# Nanobody variants against a Photobacterium PRD domain-containing protein

Target sequence: MKERLTLLQQTKVISHEASQATETAIGLIIQQLAISQDNDQFQMAMTHFARAYDRIKNGIPVAEGLDQDILDEIMKDNTYEFVLKLNQAITDKVGLFDVPVAENSFFISNLFSLCQACPTKEEAC

Starting nanobody: AVQLQASGGGFVQPGGSLRLSCAASGFTSSNDEMGWFRQAPGKEREFVSYIFLGDGITYYADSVKGRFTISRDNSKNTVYLQMNSLRAEDTATYYCAKDALHRGSTYATLKRYWGQGTQVTVSS

This is the structural model for those sequences.
């Protein structure tokens, strides 16, 4: 994880502020999920978060979000309430207010994917 | 499912050049990334370079910065790695990778897809 974020910041792919916000998001996620920072899925999700952070702060969010049928299936799953609470805690902590719906759909999907990668539900992830 | 077809490996002398290609099936999101990893015998697979398919922003491992250039052709669903000033330590199997949402039967999951490796050998 650290090597990837350092590389992205060093090459100016993400801002310093995005790097700091992403470190905060990582901290909140590892408190709730037993997931390794070397996990490829976790590193990809955090790269997407860092890039989205900069887009939102610069007022250029993605125009199209996750397909509604995929999002609807996530919203029916028992883990959705946990994912929603975790996403809200992250966005509040890093100062992302009024996250655009399209960007938020990817935040939710990426967190949901991390939860599904665990051998047991969100308890033992 | 995403399929990746890598080509362009070969044998080259130190200081030489090679160009790798990776053609992907389906490439649909501004958040998708593609790139290259490499693995030398007895070593772990290491990152080489990635490109964001939506905006074309690139990044490189320090060991290849200034010598390798990644590029894309979205019309062909293909990325390229131009490798210049090759050194013996660049000898490895090179793997194309794509990071994308995999849409399963019910849920989408974030996944890294791998191509078959292509051998690059740099020797005098």
């Amino acid at each position: 994880m650290k090597e990837r974020l350092t590389l992205l910041q060093q090459t100016k792919v993400i801002s310093h502020e995005a790097s700091q916000a992403t470190e905060t998001a990582i901290g909140l996620i590892i408190q709730q999920l037993a997931i390794s920072q070397d996990n490829d899925q976790f590193q990809m999700a955090m790269t997407h978060f860092a890039r989205a952070y900069d887009r939102i702060k610069n007022g250029i969010p993605v125009a199209e979000g996750l397909d509604q049928d995929i999002l609807d299936e996530i919203m029916k799953d028992n883990t959705y309430e946990f994912v929603l609470k975790l996403n809200q805690a992250i966005t509040d902590k890093v100062g992302l207010f009024d996250v655009p719906v399209a960007e938020n759909s990817f935040f939710i999907s990426n967190l949901f994917s991390l939860c599904q990668a665990c051998p047991t539900k969100e308890e033992a992830c | 499912a995403v399929q990746l077809q890598a080509s362009g490996g070969g044998f080259v002398q130190p200081g030489g050049s090679l160009r790798l290609s990776c053609a992907a099936s389906g490439f649909t999101s501004s958040n998708d990334e593609m790139g290259w990893f490499r693995q030398a015998p007895g070593k772990e697979r290491e990152f080489v370079s990635y490109i964001f398919l939506g905006d074309g922003i690139t990044y490189y491992a320090d060991s290849v910065k200034g010598r390798f250039t990644i590029s894309r052709d979205n019309s062909k669903n293909t990325v390229y790695l131009q490798m210049n000033s090759l050194r013996a330590e660049d000898t490895a199997t090179y793997y194309c990778a794509k990071d994308a949402l995999h849409r399963g039967s019910t849920y989408a999951t974030l996944k890294r897809y791998w191509g078959q490796g292509t051998q690059v050998t740099v020797s005098s």

The site on this PRD domain-containing protein is mostly helical. The binder's CDR2 loop lies against target Leu7, Leu8, Val13, Thr47 and Arg51. Its CDR3 loop reaches from target Arg4 and Met44 across to Ile70, Ile74 and Phe112, near the acidic Asp67, Glu73 and Asp77.

Numbering is sequential along each chain, with no antibody scheme. Each variant is built on and compared with the reference, the best design so far. All structures and outcomes are computed; none of these binders has been made or assayed.

## 1. Position 52

Q: What does threonine in place of Phe52 do in the binder's CDR2?

A: It is predicted to destabilize the complex greatly. Phe52 rests against target Val13, Thr47 and Arg51, whereas the variant has no reliable modelled pose. Threonine is probably too small to cover that surface.

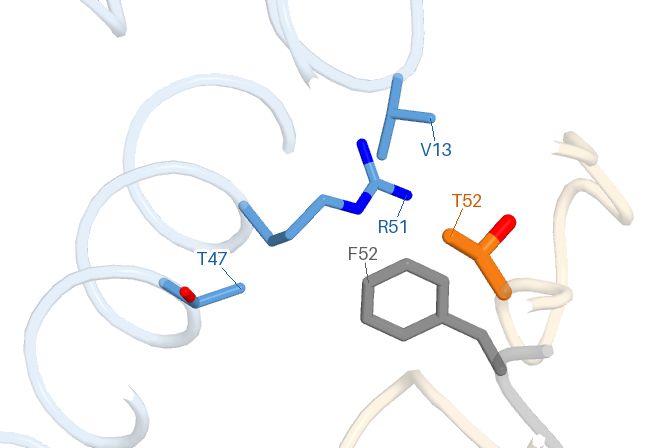
Threonine (orange) in place of binder Phe52 (gray), with target Val13, Thr47 and Arg51 in blue. In every panel, a dashed line is a polar contact in that particular model; only those that persist from model to model count as bonds in the text.

## 2. Position 99

Q: How does serine in place of Asp99 fare in CDR3?

A: The replacement is computed to be unfavorable. Asp99 forms a salt bridge with target Arg4 and touches target Met44. The variant cannot be placed with confidence, but serine's lack of charge and shorter reach could both contribute.

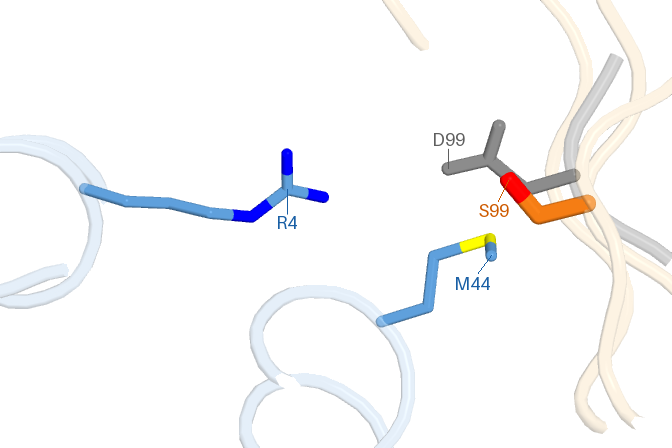
Serine in place of binder Asp99, with target Arg4 and Met44.

## 3. Position 106

Q: What follows from arginine in place of Thr106 in CDR3?

A: It is expected to enhance affinity, and this variant becomes the reference. Thr106 sits against target Glu73, which arginine only grazes, and binder Asp99 loses its salt bridge to target Arg4. These contacts do not explain the gain, though a positive charge may suit the acidic neighborhood.

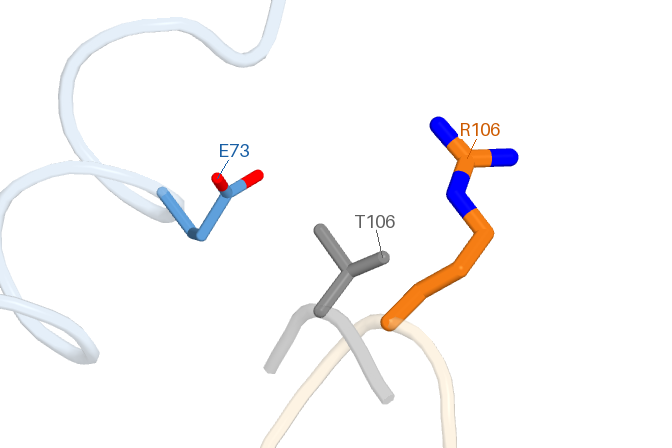
Arginine in place of binder Thr106, with target Glu73.

## 4. Positions 30, 59 and 110

Q: How does the binder fare with glycine in place of Ser30, arginine in place of Tyr59 and isoleucine in place of Leu110, one in each CDR?

A: The combination is predicted to be very damaging, and its pose is uncertain. Ser30 only brushes target Val62, but Tyr59 hydrogen-bonds to target Arg4 and covers Leu7, Leu8, Thr11 and Val13. Binder Leu110 nestles against target Met44, Ala45 and His48. Disturbing these two largely nonpolar patches is a plausible cause, although no replacement is isolated.

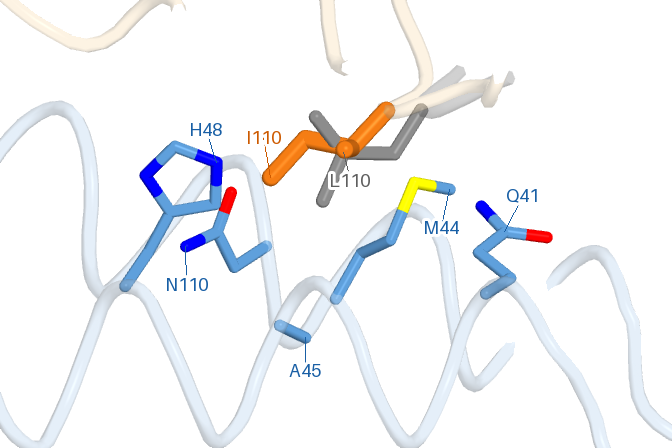
Isoleucine in place of binder Leu110, with target Gln41, Met44, Ala45 and His48.

## 5. Position 52

Q: What is the effect of glutamate in place of the binder's Phe52?

A: Affinity is expected to fall sharply. No dependable pose emerges. Although glutamate could in principle pair with target Arg51, that apparently cannot substitute for a ring lying across target Val13, Thr47 and Arg51.

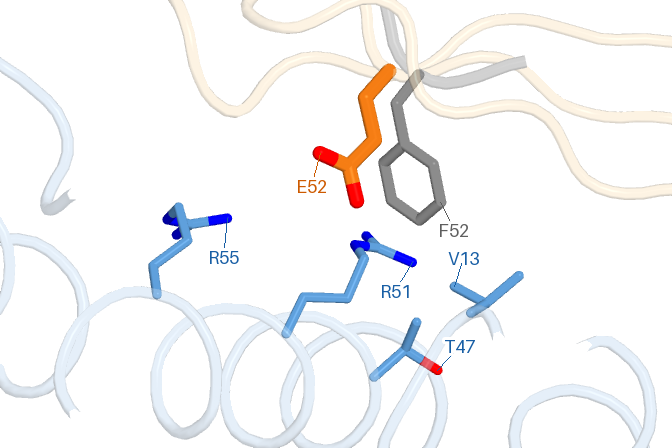
Glutamate in place of binder Phe52, with target Val13, Thr47, Arg51 and Arg55.

## 6. Position 59

Q: What happens with phenylalanine in place of Tyr59 in CDR2?

A: This is computed to be highly unfavorable. Phenylalanine keeps the ring that covers target Leu7, Leu8, Thr11 and Val13, but lacks the hydroxyl. Losing the hydrogen bond to target Arg4 may matter, though there is no trustworthy pose to confirm it.

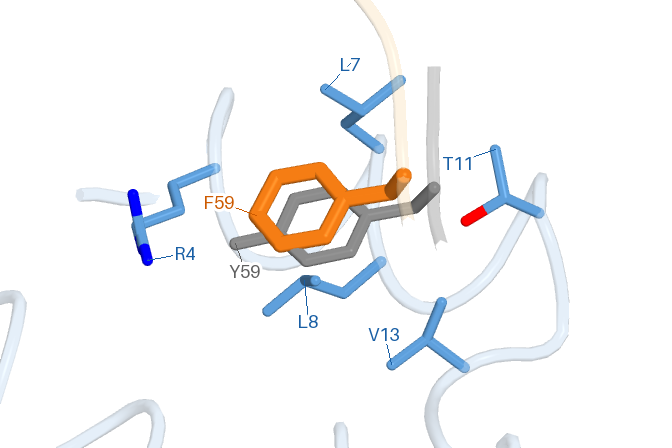
Phenylalanine in place of binder Tyr59, with target Arg4, Leu7, Leu8, Thr11 and Val13.

## 7. Positions 107, 108 and 110

Q: How does CDR3 respond to glutamine in place of Tyr107, glycine in place of Ala108 and isoleucine in place of Leu110?

A: Together they are predicted to destabilize the complex severely, leaving its arrangement unresolved. In the reference, Tyr107 hydrogen-bonds to target Asp77 and meets target Phe112, while Ala108 touches target Ile70 and makes a backbone hydrogen bond to target Ser113. Losing the ring, loosening the backbone or shifting the branch point beside target Met44 could each be responsible.

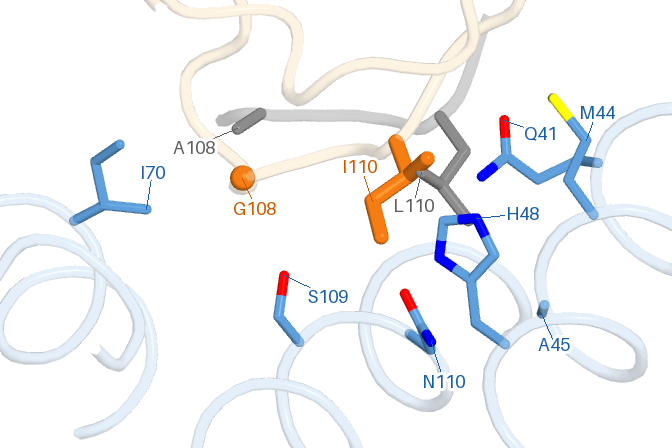
Isoleucine in place of binder Leu110 and glycine in place of Ala108, with target Met44, Ala45, His48 and Ile70.

## 8. Positions 33, 99 and 110

Q: What comes of tyrosine in place of Glu33 in CDR1, with glutamine in place of both Asp99 and Leu110 in CDR3?

A: The set is expected to reduce affinity greatly. In the reference, Glu33 skims target Arg4, Thr47 and His48, and both CDR3 residues contact target Met44. A polar amide may suit leucine's nonpolar site poorly, but the variant has no credible pose and the effects cannot be separated.

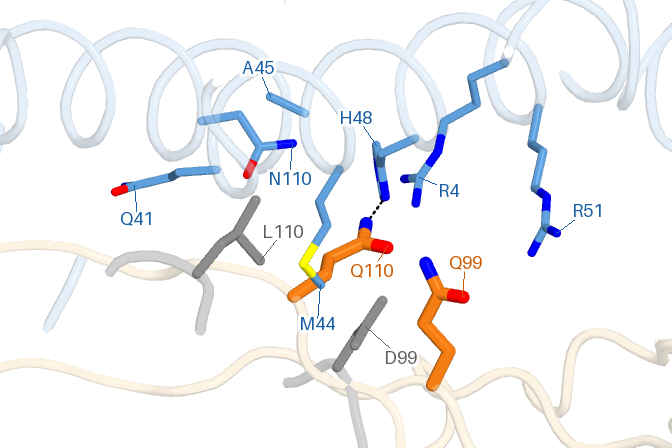
Glutamine in place of binder Leu110 and Asp99, with target Arg4, Met44, Ala45 and His48.

## 9. Position 52

Q: How does aspartate in place of the binder's Phe52 compare with the reference?

A: It is computed to be strongly unfavorable, with no settled binding geometry. Short and charged, aspartate probably cannot reproduce the ring's contact with target Val13 and Thr47, whatever its attraction to target Arg51.

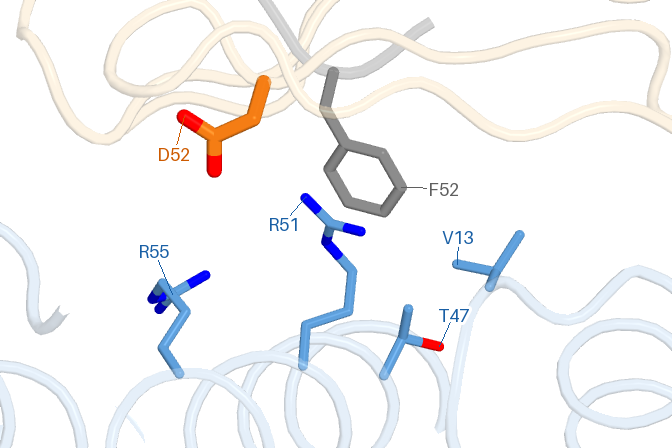
Aspartate in place of binder Phe52, with target Val13, Thr47, Arg51 and Arg55.

## 10. Positions 55, 108 and 111

Q: What do tryptophan in place of Asp55, leucine in place of Ala108 and serine in place of Lys111 do to the binder?

A: They are predicted to be severely damaging, and the new contacts are uncertain. Tryptophan cannot keep the CDR2 salt bridge from Asp55 to target Arg51. In CDR3, leucine may crowd target Ile70, while Lys111 has only a glancing contact with target Met44 to lose. No single replacement can be blamed.

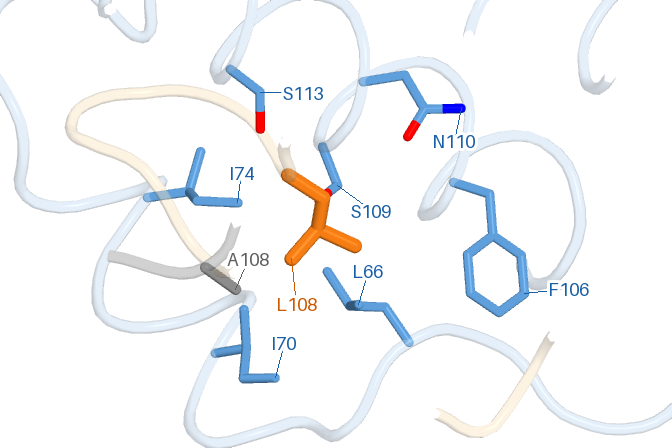
Leucine in place of binder Ala108, overlaid on the reference pose, with target Leu66, Ile70, Ile74 and Ser113.

## 11. Positions 101, 108 and 110

Q: What results from phenylalanine in place of both Leu101 and Leu110, with proline in place of Ala108, all in CDR3?

A: A large loss of affinity is expected. Phe101 presses against target Leu66, Ile70 and Ser109, where leucine makes only light contact. Phe110 keeps target Met44 and His48, loses Ala45 and adds backbone hydrogen bonds to Gln41 and Ser113. Binder Pro108 retains target Ile70 but loses the backbone bond to Ser113, perhaps because proline has no amide hydrogen.

Elsewhere, binder Asn31 and Ile57 gain contact with target Phe106 and Arg51, respectively, while binder Tyr59 leaves target Leu7. This mixture does not readily explain so large a setback, and shows that added contacts need not improve a design.

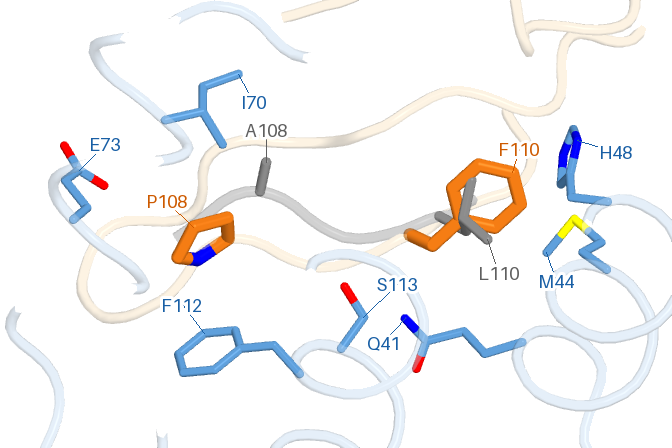
Phenylalanine in place of binder Leu110 and proline in place of Ala108, with target Gln41, Met44, His48, Ile70 and Ser113.

## 12. Position 52

Q: What does arginine in place of the binder's Phe52 do?

A: The complex is predicted to be greatly destabilized, and no convincing pose is found. Arginine gives up the aromatic contact with target Val13 and Thr47, and may also be repelled by target Arg51.

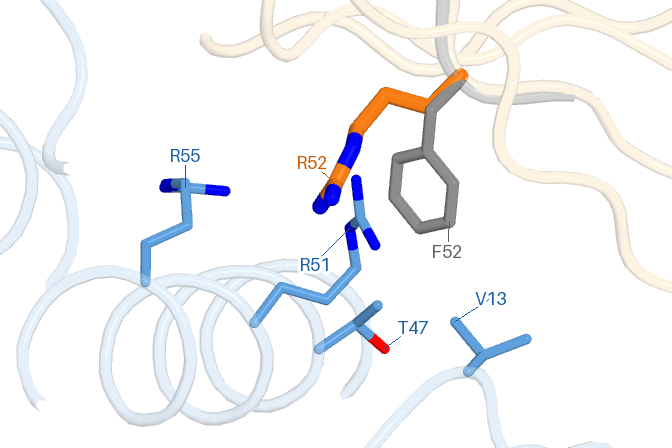
Arginine in place of binder Phe52, overlaid on the reference pose, with target Val13, Thr47, Arg51 and Arg55.

## 13. Position 99

Q: How does tryptophan in place of Asp99 fare in CDR3?

A: It is computed to be very unfavorable. Asp99 lies against target Met44 in the reference, while the variant's placement is unclear. Taken with serine, this suggests that the position prefers a compact acid, with tryptophan's bulk adding a further penalty.

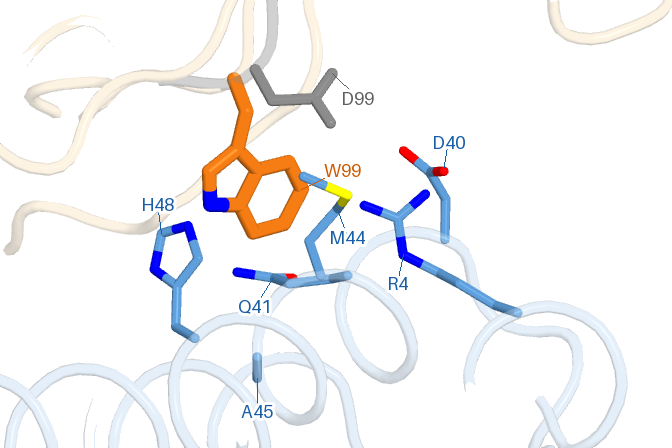
Tryptophan in place of binder Asp99, with target Arg4, Asp40, Gln41 and Met44.

## 14. Positions 102, 103 and 109

Q: What follows from valine in place of His102, tyrosine in place of Arg103 and tyrosine in place of Thr109, all in CDR3?

A: The combination is predicted to be highly advantageous and becomes the reference. Arg103 forms salt bridges with target Asp67 and Asp69 and touches Ile70. Tyr103 instead lies against target Leu66, Asp67 and Ile70 and hydrogen-bonds to the Asp67 backbone.

Binder Tyr109 trades threonine's hydrogen bond to target Gln41 for faint contact with Gln41 and Ser113, and position 102 has no consistent contact before or after. Binder Asp99 regains its salt bridge to target Arg4, and binder Tyr107 gains contact with target Ser113. The fit of Tyr103 may drive the gain, but the credit belongs to the set.

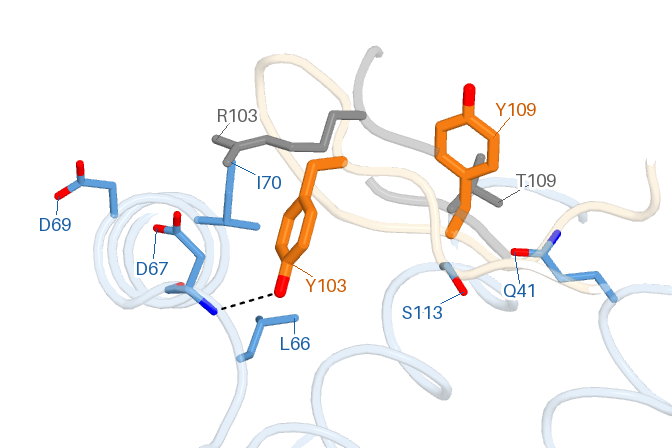
Tyrosine in place of binder Arg103 and Thr109, with target Gln41, Leu66, Asp67, Asp69, Ile70 and Ser113.

## 15. Position 59

Q: What happens with tryptophan in place of Tyr59 in CDR2?

A: It is expected to reduce affinity steeply, and it yields no reliable pose. In this reference, Tyr59 covers target Leu7, Leu8, Thr11 and Val13 without the hydrogen bond to Arg4. Since phenylalanine also fares badly, tyrosine's particular size and polarity probably matter beyond that bond.

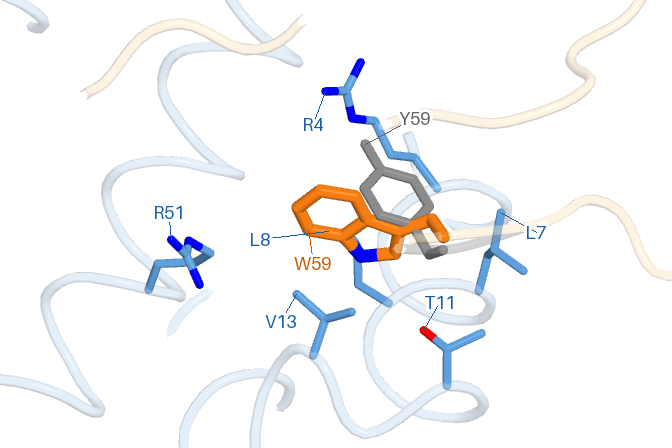
Tryptophan in place of binder Tyr59, overlaid on the reference pose, with target Arg4, Leu7, Leu8, Thr11 and Val13.

## What this target wants from a binder

The best design is variant 14, computed to be far more favorable than the start. It carries Arg106 from variant 3, along with Val102, Tyr103 and Tyr109.

Final nanobody: AVQLQASGGGFVQPGGSLRLSCAASGFTSSNDEMGWFRQAPGKEREFVSYIFLGDGITYYADSVKGRFTISRDNSKNTVYLQMNSLRAEDTATYYCAKDALVYGSRYAYLKRYWGQGTQVTVSS

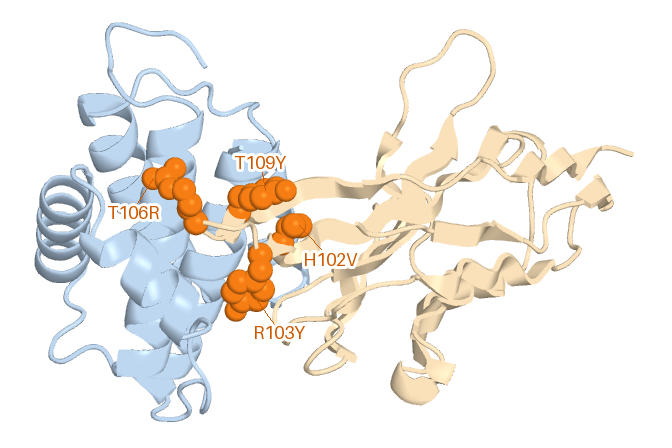
The final complex, with the target pale blue, the binder pale orange and side chains that differ from the start as orange spheres.

The predictions favor phenylalanine at binder position 52, against target Val13, Thr47 and Arg51, and tyrosine at 59, over target Leu7, Leu8, Thr11 and Val13. They also favor aspartate at 99, near target Arg4, and arginine at 106, which pairs with target Asp77 in the final model. Binder Tyr103, on target Leu66 and Ile70, is favored together with binder Val102 and Tyr109.

The modelled interface also relies on salt bridges from binder Glu33 and Asp55 to target Arg4 and Arg51, respectively. Binder Tyr107 covers target Ile74 and Phe112, and binder Leu110 sits on target Met44, Ala45 and His48. These binder residues and Ala108 are changed only in groups, so the case for keeping each is less certain.

The predictions argue against small polar or charged side chains at 52, phenylalanine or tryptophan at 59, and serine or tryptophan at 99.